# Fitting a nanobody to peptidyl-tRNA hydrolase

A tryptophan sits on a helix of peptidyl-tRNA hydrolase, surrounded by hydrophobic side chains, with a strand running nearby. This patch is our nanobody's target. Every structure and binding outcome here is computed rather than measured.

Target: LDSQHSQDVNPVFLQQLRELDIPEEAAKQALLHTRNVSAEEAAMYYFNKLENEEEGDDDLMFKMVFVVNMDLAMGVGKVSLVVWMCSVFMYMIHLEETAWTFDTRAKKVVVQGTNVAHLLELQALAMSLSLPTYLVQDAGLTQVEAGSRTVLAIMGEEEIVNNVTGSLKLL

Starting nanobody: QLQLVESGGGLVQAGGSLRLSCTASGSSDSMGWFRQGPGKEREFVASIIIRPGGTYYVDSVKGRFTISRDNAKNTLYLQMNSLKSEDTAVYYCAAIIVRGRNMDPHWGKGTRVTVSS

The predicted pose of the binder on its target:
């Protein structure tokens, strides 16, 4: 069984969107944005986006969100270090493999996660939406136990990233 | 073992400038500057990804500080302009080497910057 259906869209919904003359690439994007709930929701997203597309390319932004495990009660200095390490890893892993261009102007946001279970749930959701992720484990460098999962990084197109983390409080 | 040696700290009047240097004994994937002010935790200031050279800054220093690197000399710089008393701190050079799925930062011993009013 292929558990990596996170890169795929529901083929029934995709066929229904194609029957509405929505281009296949746009249909896949609409299904990803609306979380594969239905063809009707994806179609509404697509047509609403068309109506508002006058400024589309100028509004496309990439976002990197760092979800901090607040259960560990890390100080500000530790958080900033782990965020830096996490951003370097995301850059090295994803740009090397996919030839992504890392834009220094990309929005970076630090938000609050509750505990390890919450970070793992968010990671699974992000992976189901084909978003690159990295979950940092502390090697015993600081005030937390070795192996502690400290920060989850998620990156991608801002609207899609917001589906995963948009309700979390800023740190 | 990667060694990092900072220099360039000192006493400067508010509004003045300093340039910090950090010479590395070998290569790394990213380098950056952190600082620790009196009674505060160490905090991020700026970083550079060695390839392709992207830079990042904490908001409080944007427009005033510039991070740069001389790749031939393995030397990292922090040009600090329009210095404020709030910039008083020990400044630490740091570097990251990514090894598979793991990484640890390497730290210098720090260089003291004091901004007098």
């Amino acid at each position: 069984l292929d558990s990596q259906h996170s890169q795929d869209v529901n083929p029934v919904f995709l066929q229904q969107l194609r029957e509405l003359d929505i281009p296949e690439e746009a249909a896949k994007q609409a299904l990803l944005h609306t979380r594969n709930v239905s063809a009707e929701e994806a179609a509404m997203y697509y047509f609403n986006k068309l109506e508002n597309e006058e400024e589309g390319d100028d509004d496309l932004m990439f976002k990197m969100v760092f979800v901090v495990n607040m259960d560990l009660a890390m100080g500000v200095g530790k958080v900033s270090l782990v965020v830096w390490m996490c951003s370097v890893f995301m850059y090295m892993i994803h740009l090397e493999e996919t030839a992504w261009t890392f834009d220094t102007r990309a929005k970076k946001v630090v938000v609050q996660g509750t505990n390890v279970a919450h970070l793992l749930e968010l990671q699974a959701l992000a992976m189901s939406l084909s978003l690159p992720t990295y979950l940092v484990q502390d090697a015993g460098l600081t005030q937390v136990e070795a192996g502690s999962r400290t920060v989850l990084a998620i990156m991608g197109e801002e609207e899609i990233v917001n589906n995963v983390t948009g309700s979390l409080k800023l740190l | 073992q990667l060694q990092l040696v900072e220099s360039g700290g000192g006493l400067v009047q508010a509004g003045g400038s300093l340039r910090l240097s950090c010479t590395a004994s070998g290569s790394s994937d990213s380098m950056g500057w952190f600082r620790q002010g009196p009674g505060k935790e160490r905090e991020f200031v700026a970083s550079i990804i060695i390839r392709p050279g992207g830079t990042y800054y904490v908001d409080s220093v944007k427009g005033r500080f510039t991070i740069s690197r001389d790749n031939a000399k393995n030397t990292l710089y922090l040009q600090m302009n329009s210095l404020k008393s709030e910039d008083t701190a020990v400044y630490y050079c740091a570097a990251i080497i990514v090894r598979g799925r793991n990484m640890d930062p390497h730290w210098g011993k720090g260089t003291r910057v004091t901004v007098s009013s």

Numbering is sequential along each chain, without an antibody scheme. The tryptophan is target W84, initially contacted by binder S30, F34, S47, A94 and I96. Each trial mutates the working design, the best binder so far.

## 1. M31F, R51I and A95M

Problem: Binder M31 and A95 graze target W84, while R51 in CDR2 has no stable partner. True or false: these mutations weaken predicted binding.

Solution: True, severely, so they are discarded. No reliable pose emerges. Larger side chains at 31 and 95 may disturb the fold, but no mutation is isolated.

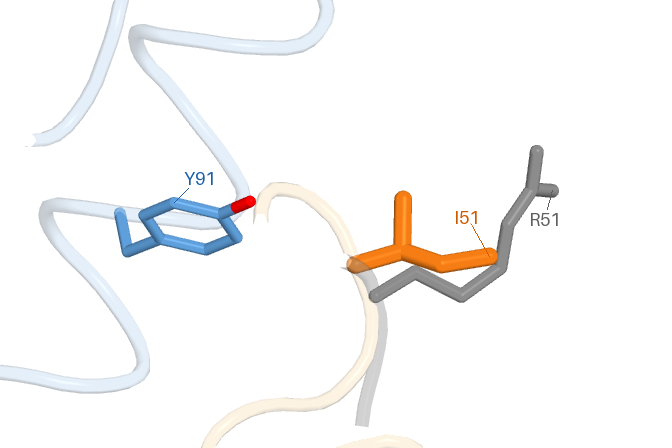
R51I near target Y91, overlaid on the earlier pose, with the old side chain gray, the new orange and target residues blue. Here and below, any dashes link polar atoms that lie close in one sampled model; some don't hold up in repeat predictions, and the text doesn't count them.

## 2. R101I

Problem: R101 in CDR3 rests against target F89. Should I expect better or worse binding if I order R101I?

Solution: Neither, so arginine stays. Isoleucine trades that packing for a backbone hydrogen bond to target Y134, perhaps an even exchange.

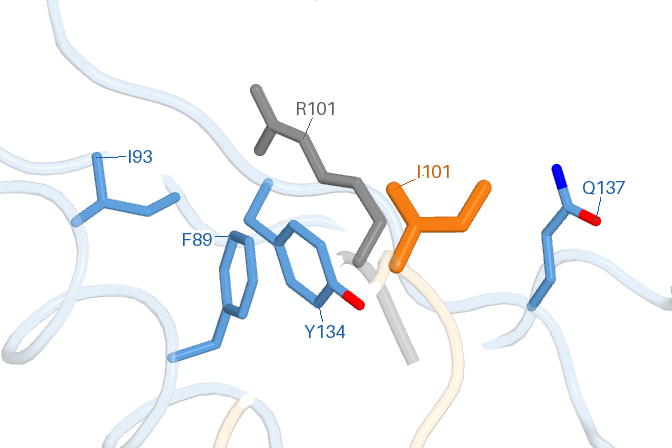
R101I with target F89, I93, Y134 and Q137.

## 3. R101N

Problem: Is predicted binding tighter or looser when asparagine replaces that same arginine?

Solution: Neither, really, and R101 remains. Asparagine only brushes target F89 and Y134, suggesting that arginine's packing contributes little.

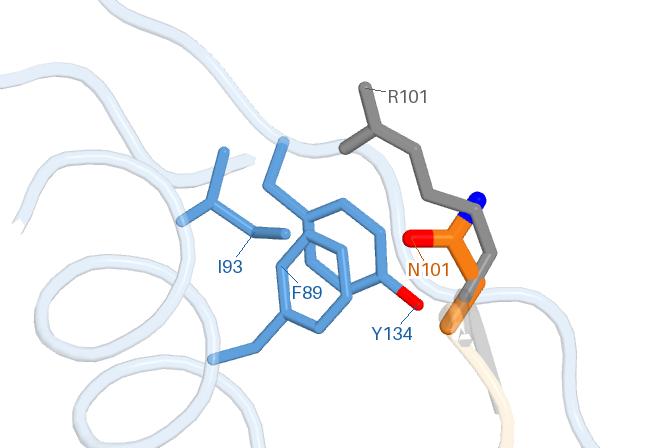
R101N with target F89, I93 and Y134.

## 4. T55H

Problem: T55 in CDR2 skims target T104. True or false: T55H weakens predicted binding.

Solution: False; it barely shifts, and threonine stays. Histidine finds no lasting contact, so this position seems peripheral.

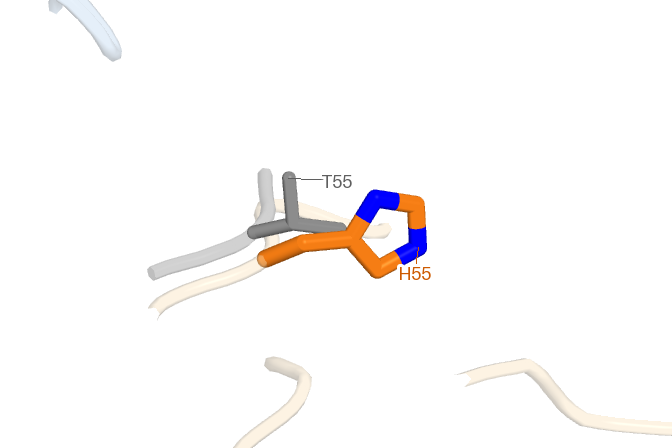
T55H, with no target residue close enough to draw.

## 5. A94F

Problem: A94, at the base of CDR3, touches target W84. Is A94F expected to bind better or worse?

Solution: Far worse, with no dependable pose, so alanine stays. There is probably no room for another ring beside the tryptophan.

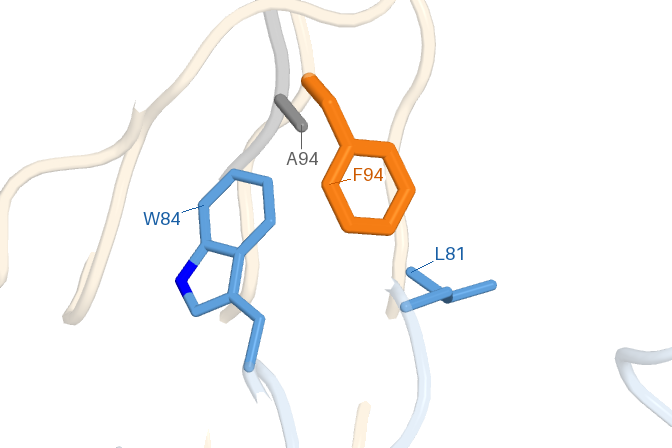
A94F with target L81 and W84.

## 6. R101H, N102I and P105L

Problem: In CDR3, R101 touches target F89, N102 has no stable partner, and P105 meets target L81 and M85. Tighter or looser after all three mutations?

Solution: Tighter, by prediction, and this becomes the working design. The pose shifts. Binder H101 meets target M127 and hydrogen-bonds to Q123 and T133. Binder I102 lies against target L135, and L105 against target W84, V136 and D138.

The backbones of H101 and L105 also bond to the target backbone at L135, Q137 and A139. This strand-like pairing probably helps, though no single mutation can take the credit.

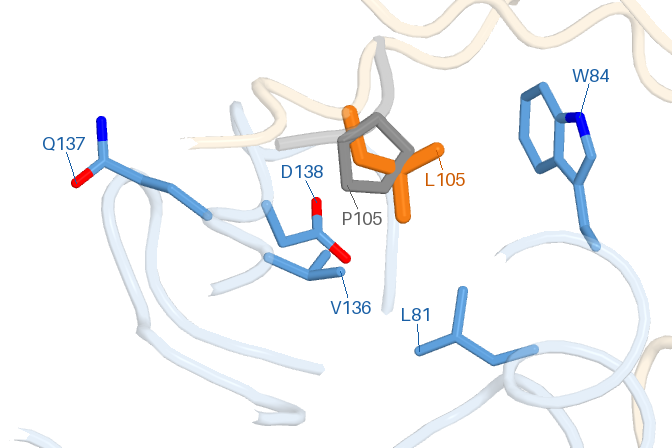
P105L with target L81, W84 and V136 to D138, the old binder overlaid on the new pose.

## 7. P52S

Problem: P52 in CDR2 leans on target Y91. True or false: P52S weakens predicted binding.

Solution: False, it strengthens, and serine is kept. It still touches target Y91, while binder R42 gains target Q143. The contacts offer no clear explanation, though removing proline may relax the loop.

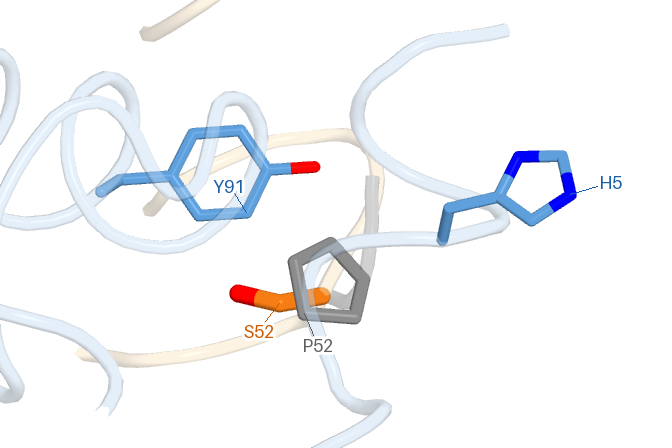
P52S with target H5 and Y91.

## 8. Y56M, I96M and L105V

Problem: Y56, just past CDR2, lacks a stable partner. I96 touches target W84 and V88, and L105 bridges target W84 and the strand. Would this variant bind better or worse?

Solution: Predicted binding drops sharply, so it is set aside. Both methionines reach target W84 in a shifted pose, but V105 loses the strand. Valine may be too short to bridge, although the methionines could also be responsible.

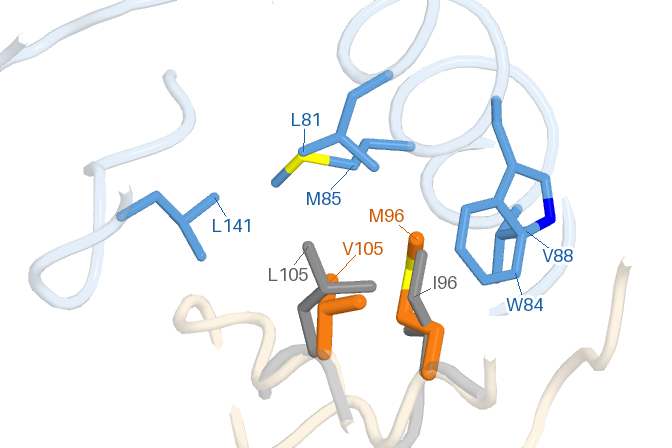
L105V and I96M with target L81, W84, M85, V88 and L141, the old binder overlaid on the new pose.

## 9. R51L, D104T and H106L

Problem: Binder R51 grazes target Y91 and L95, D104 hydrogen-bonds to target Q137, and H106 touches target A139. Tighter or looser after these mutations?

Solution: Looser in the prediction, so none is kept. The replacements retain similar contacts, but binder H101, M103 and L105 each lose one, hinting at an unsettled CDR3.

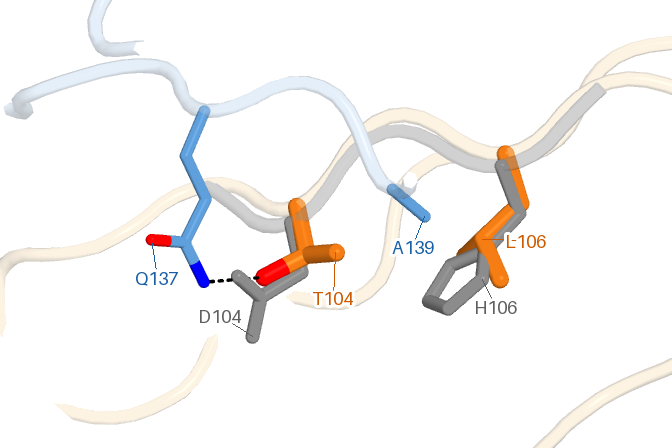
D104T and H106L with target Q137 and A139.

## 10. M103Y

Problem: M103 in CDR3 nestles among target M85, V88, F89, Y134 and V136, its backbone paired with the strand. True or false: M103Y weakens predicted binding.

Solution: True, greatly, so methionine stays. The pose moves and tyrosine keeps only target M85 and F89. A rigid ring probably cannot fit where flexible methionine does.

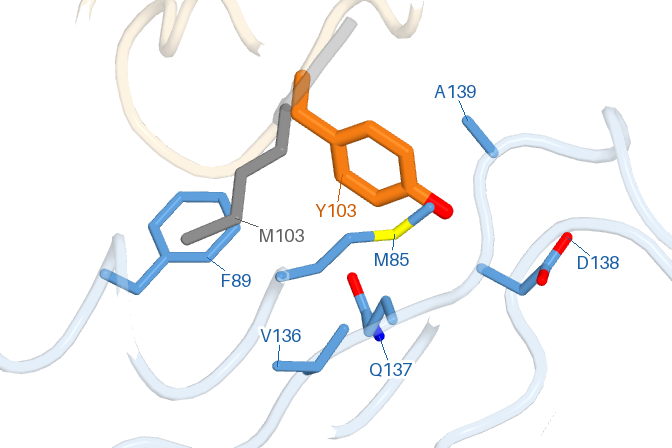
M103Y with target M85, F89 and V136 to A139, the old binder overlaid on the new pose.

## 11. S30L, I96T and R99H

Problem: S30 in CDR1 hydrogen-bonds to target W84, I96 covers target W84 and V88, and R99 brushes target Q137. If I order this variant, is better or worse binding expected?

Solution: Much worse, and it is discarded. The binder shifts, with L30 meeting target F89, T96 grazing target M85 and H99 unpartnered. Losing the tryptophan contacts at both 30 and 96 is a plausible cause.

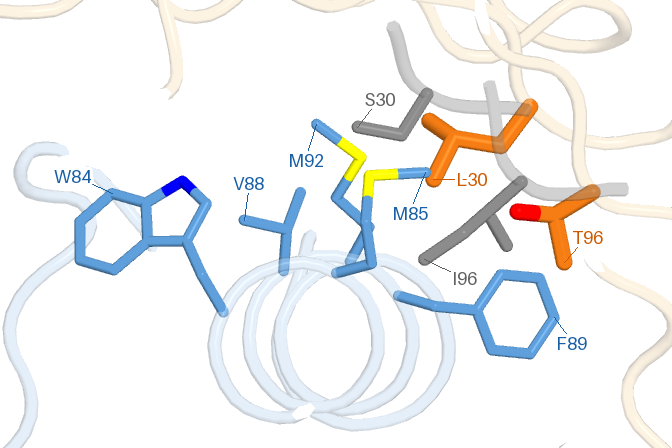
S30L and I96T with target W84, M85, V88, F89 and M92.

## 12. R99K

Problem: R99 in CDR3 only just reaches target Q137. Tighter or looser predicted binding after R99K?

Solution: Neither, so arginine stays. Lysine preserves the charge and has no stable contact, consistent with a position facing solvent.

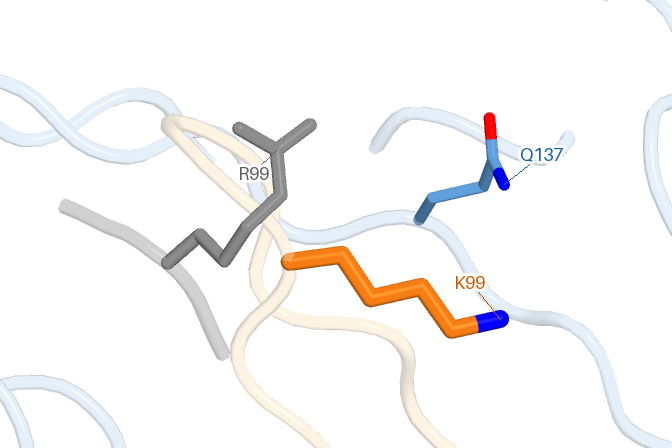
R99K with target Q137.

## 13. G54N

Problem: G54 in CDR2 makes no lasting target contact. True or false: G54N weakens predicted binding.

Solution: False, it improves, and N54 joins the working design. Asparagine touches and hydrogen-bonds to target E96, probably offering the carboxylate a side-chain donor that glycine lacks.

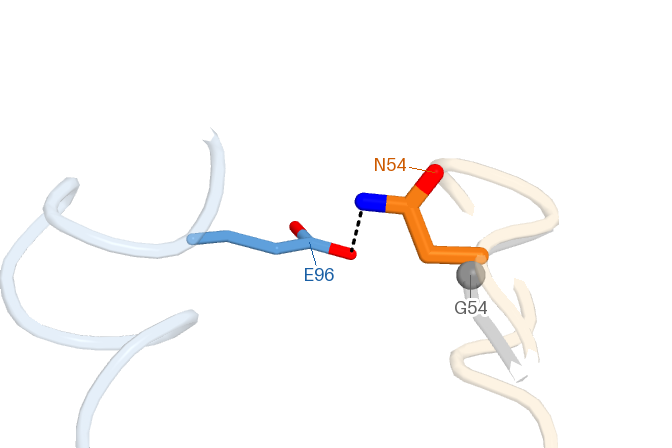
G54N with target E96.

## 14. S52Y, V98W and H101T

Problem: Binder S52 now hydrogen-bonds to target E96, V98 touches target M92 and Y134, and H101 engages target Q123, M127, T133 and L135. Does this variant bind better or worse?

Solution: It is predicted to be far worse and is dropped. W98 adds contacts, but Y52 trades target E96 for Y91, and T101 keeps only the backbone bond to target L135. The lost hydrogen bonds may outweigh the added packing.

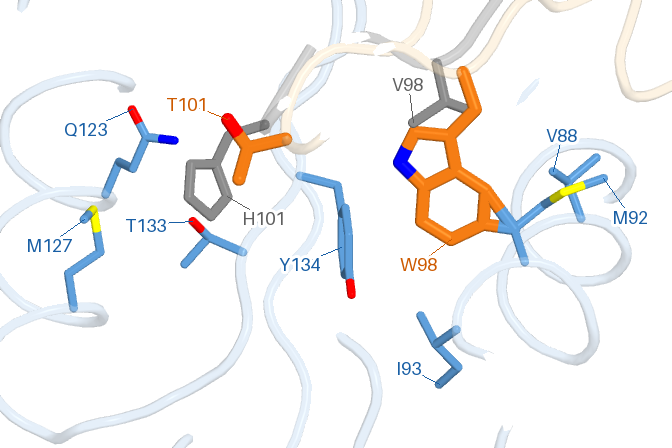
V98W and H101T with target V88, M92, I93, Q123, M127, T133 and Y134.

## 15. I96R

Problem: I96, early in CDR3, lies against target W84 and V88. Tighter or looser predicted binding after I96R?

Solution: Much looser, so isoleucine stays. Arginine ends up at target F89 and I93 in a shifted pose, and binder S30 loses target W84. This hydrophobic spot probably cannot accommodate a long, charged side chain.

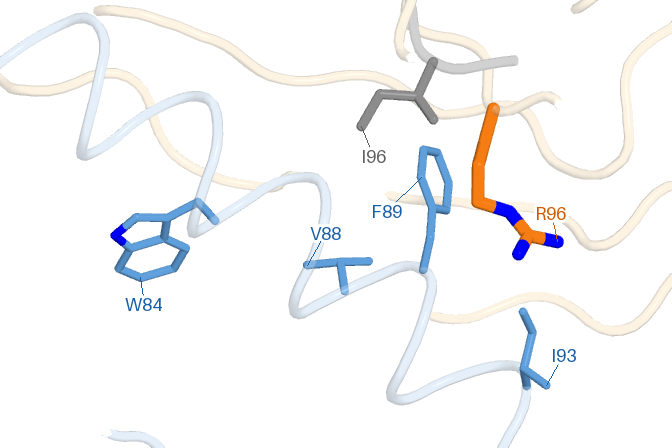
I96R with target W84, V88, F89 and I93.

## 16. S52G

Problem: Binder S52 hydrogen-bonds to target E96. True or false: S52G weakens predicted binding.

Solution: True, and serine stays. Glycine loses that bond and merely grazes target Y91. Since serine outperforms both rigid proline and flexible glycine, its hydroxyl likely matters more than loop freedom alone.

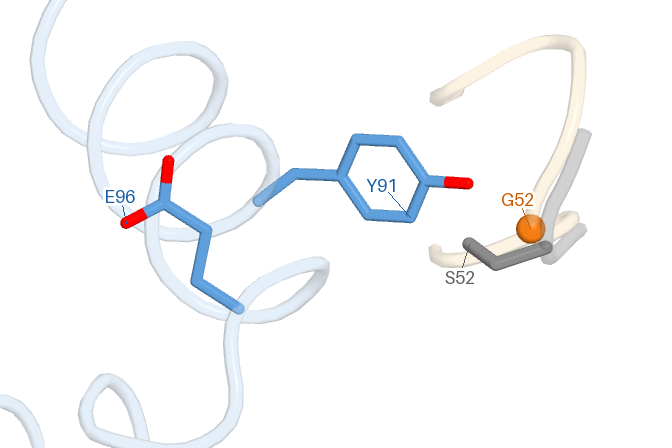
S52G with target Y91 and E96.

## What this target wants

The best design carries P52S, G54N, R101H, N102I and P105L, and is predicted to bind far better than the starting nanobody.

Final design: QLQLVESGGGLVQAGGSLRLSCTASGSSDSMGWFRQGPGKEREFVASIIIRSGNTYYVDSVKGRFTISRDNAKNTLYLQMNSLKSEDTAVYYCAAIIVRGHIMDLHWGKGTRVTVSS

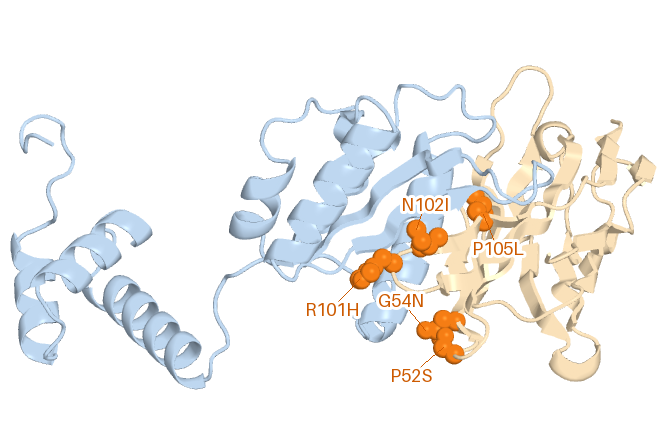
The final complex, with the target pale blue, the binder pale orange and the changed side chains as orange spheres.

The predictions favor a snug enclosure for target W84, built from small binder residues at 30, 47 and 94, aromatic F34 and F44, and aliphatic I96 and L105. They also favor a CDR3 paired with the target strand through the backbones of H101, M103 and L105, with flexible M103 tucked between strand and helix. In CDR2, small hydrogen-bond donors at 52 and 54 suit target E96.

The predictions argue against aromatic rings at binder positions 94 and 103, arginine at 96 and glycine at 52. Be wary of anything that displaces the strand-paired pose, since each variant that shifts it is predicted to bind far worse.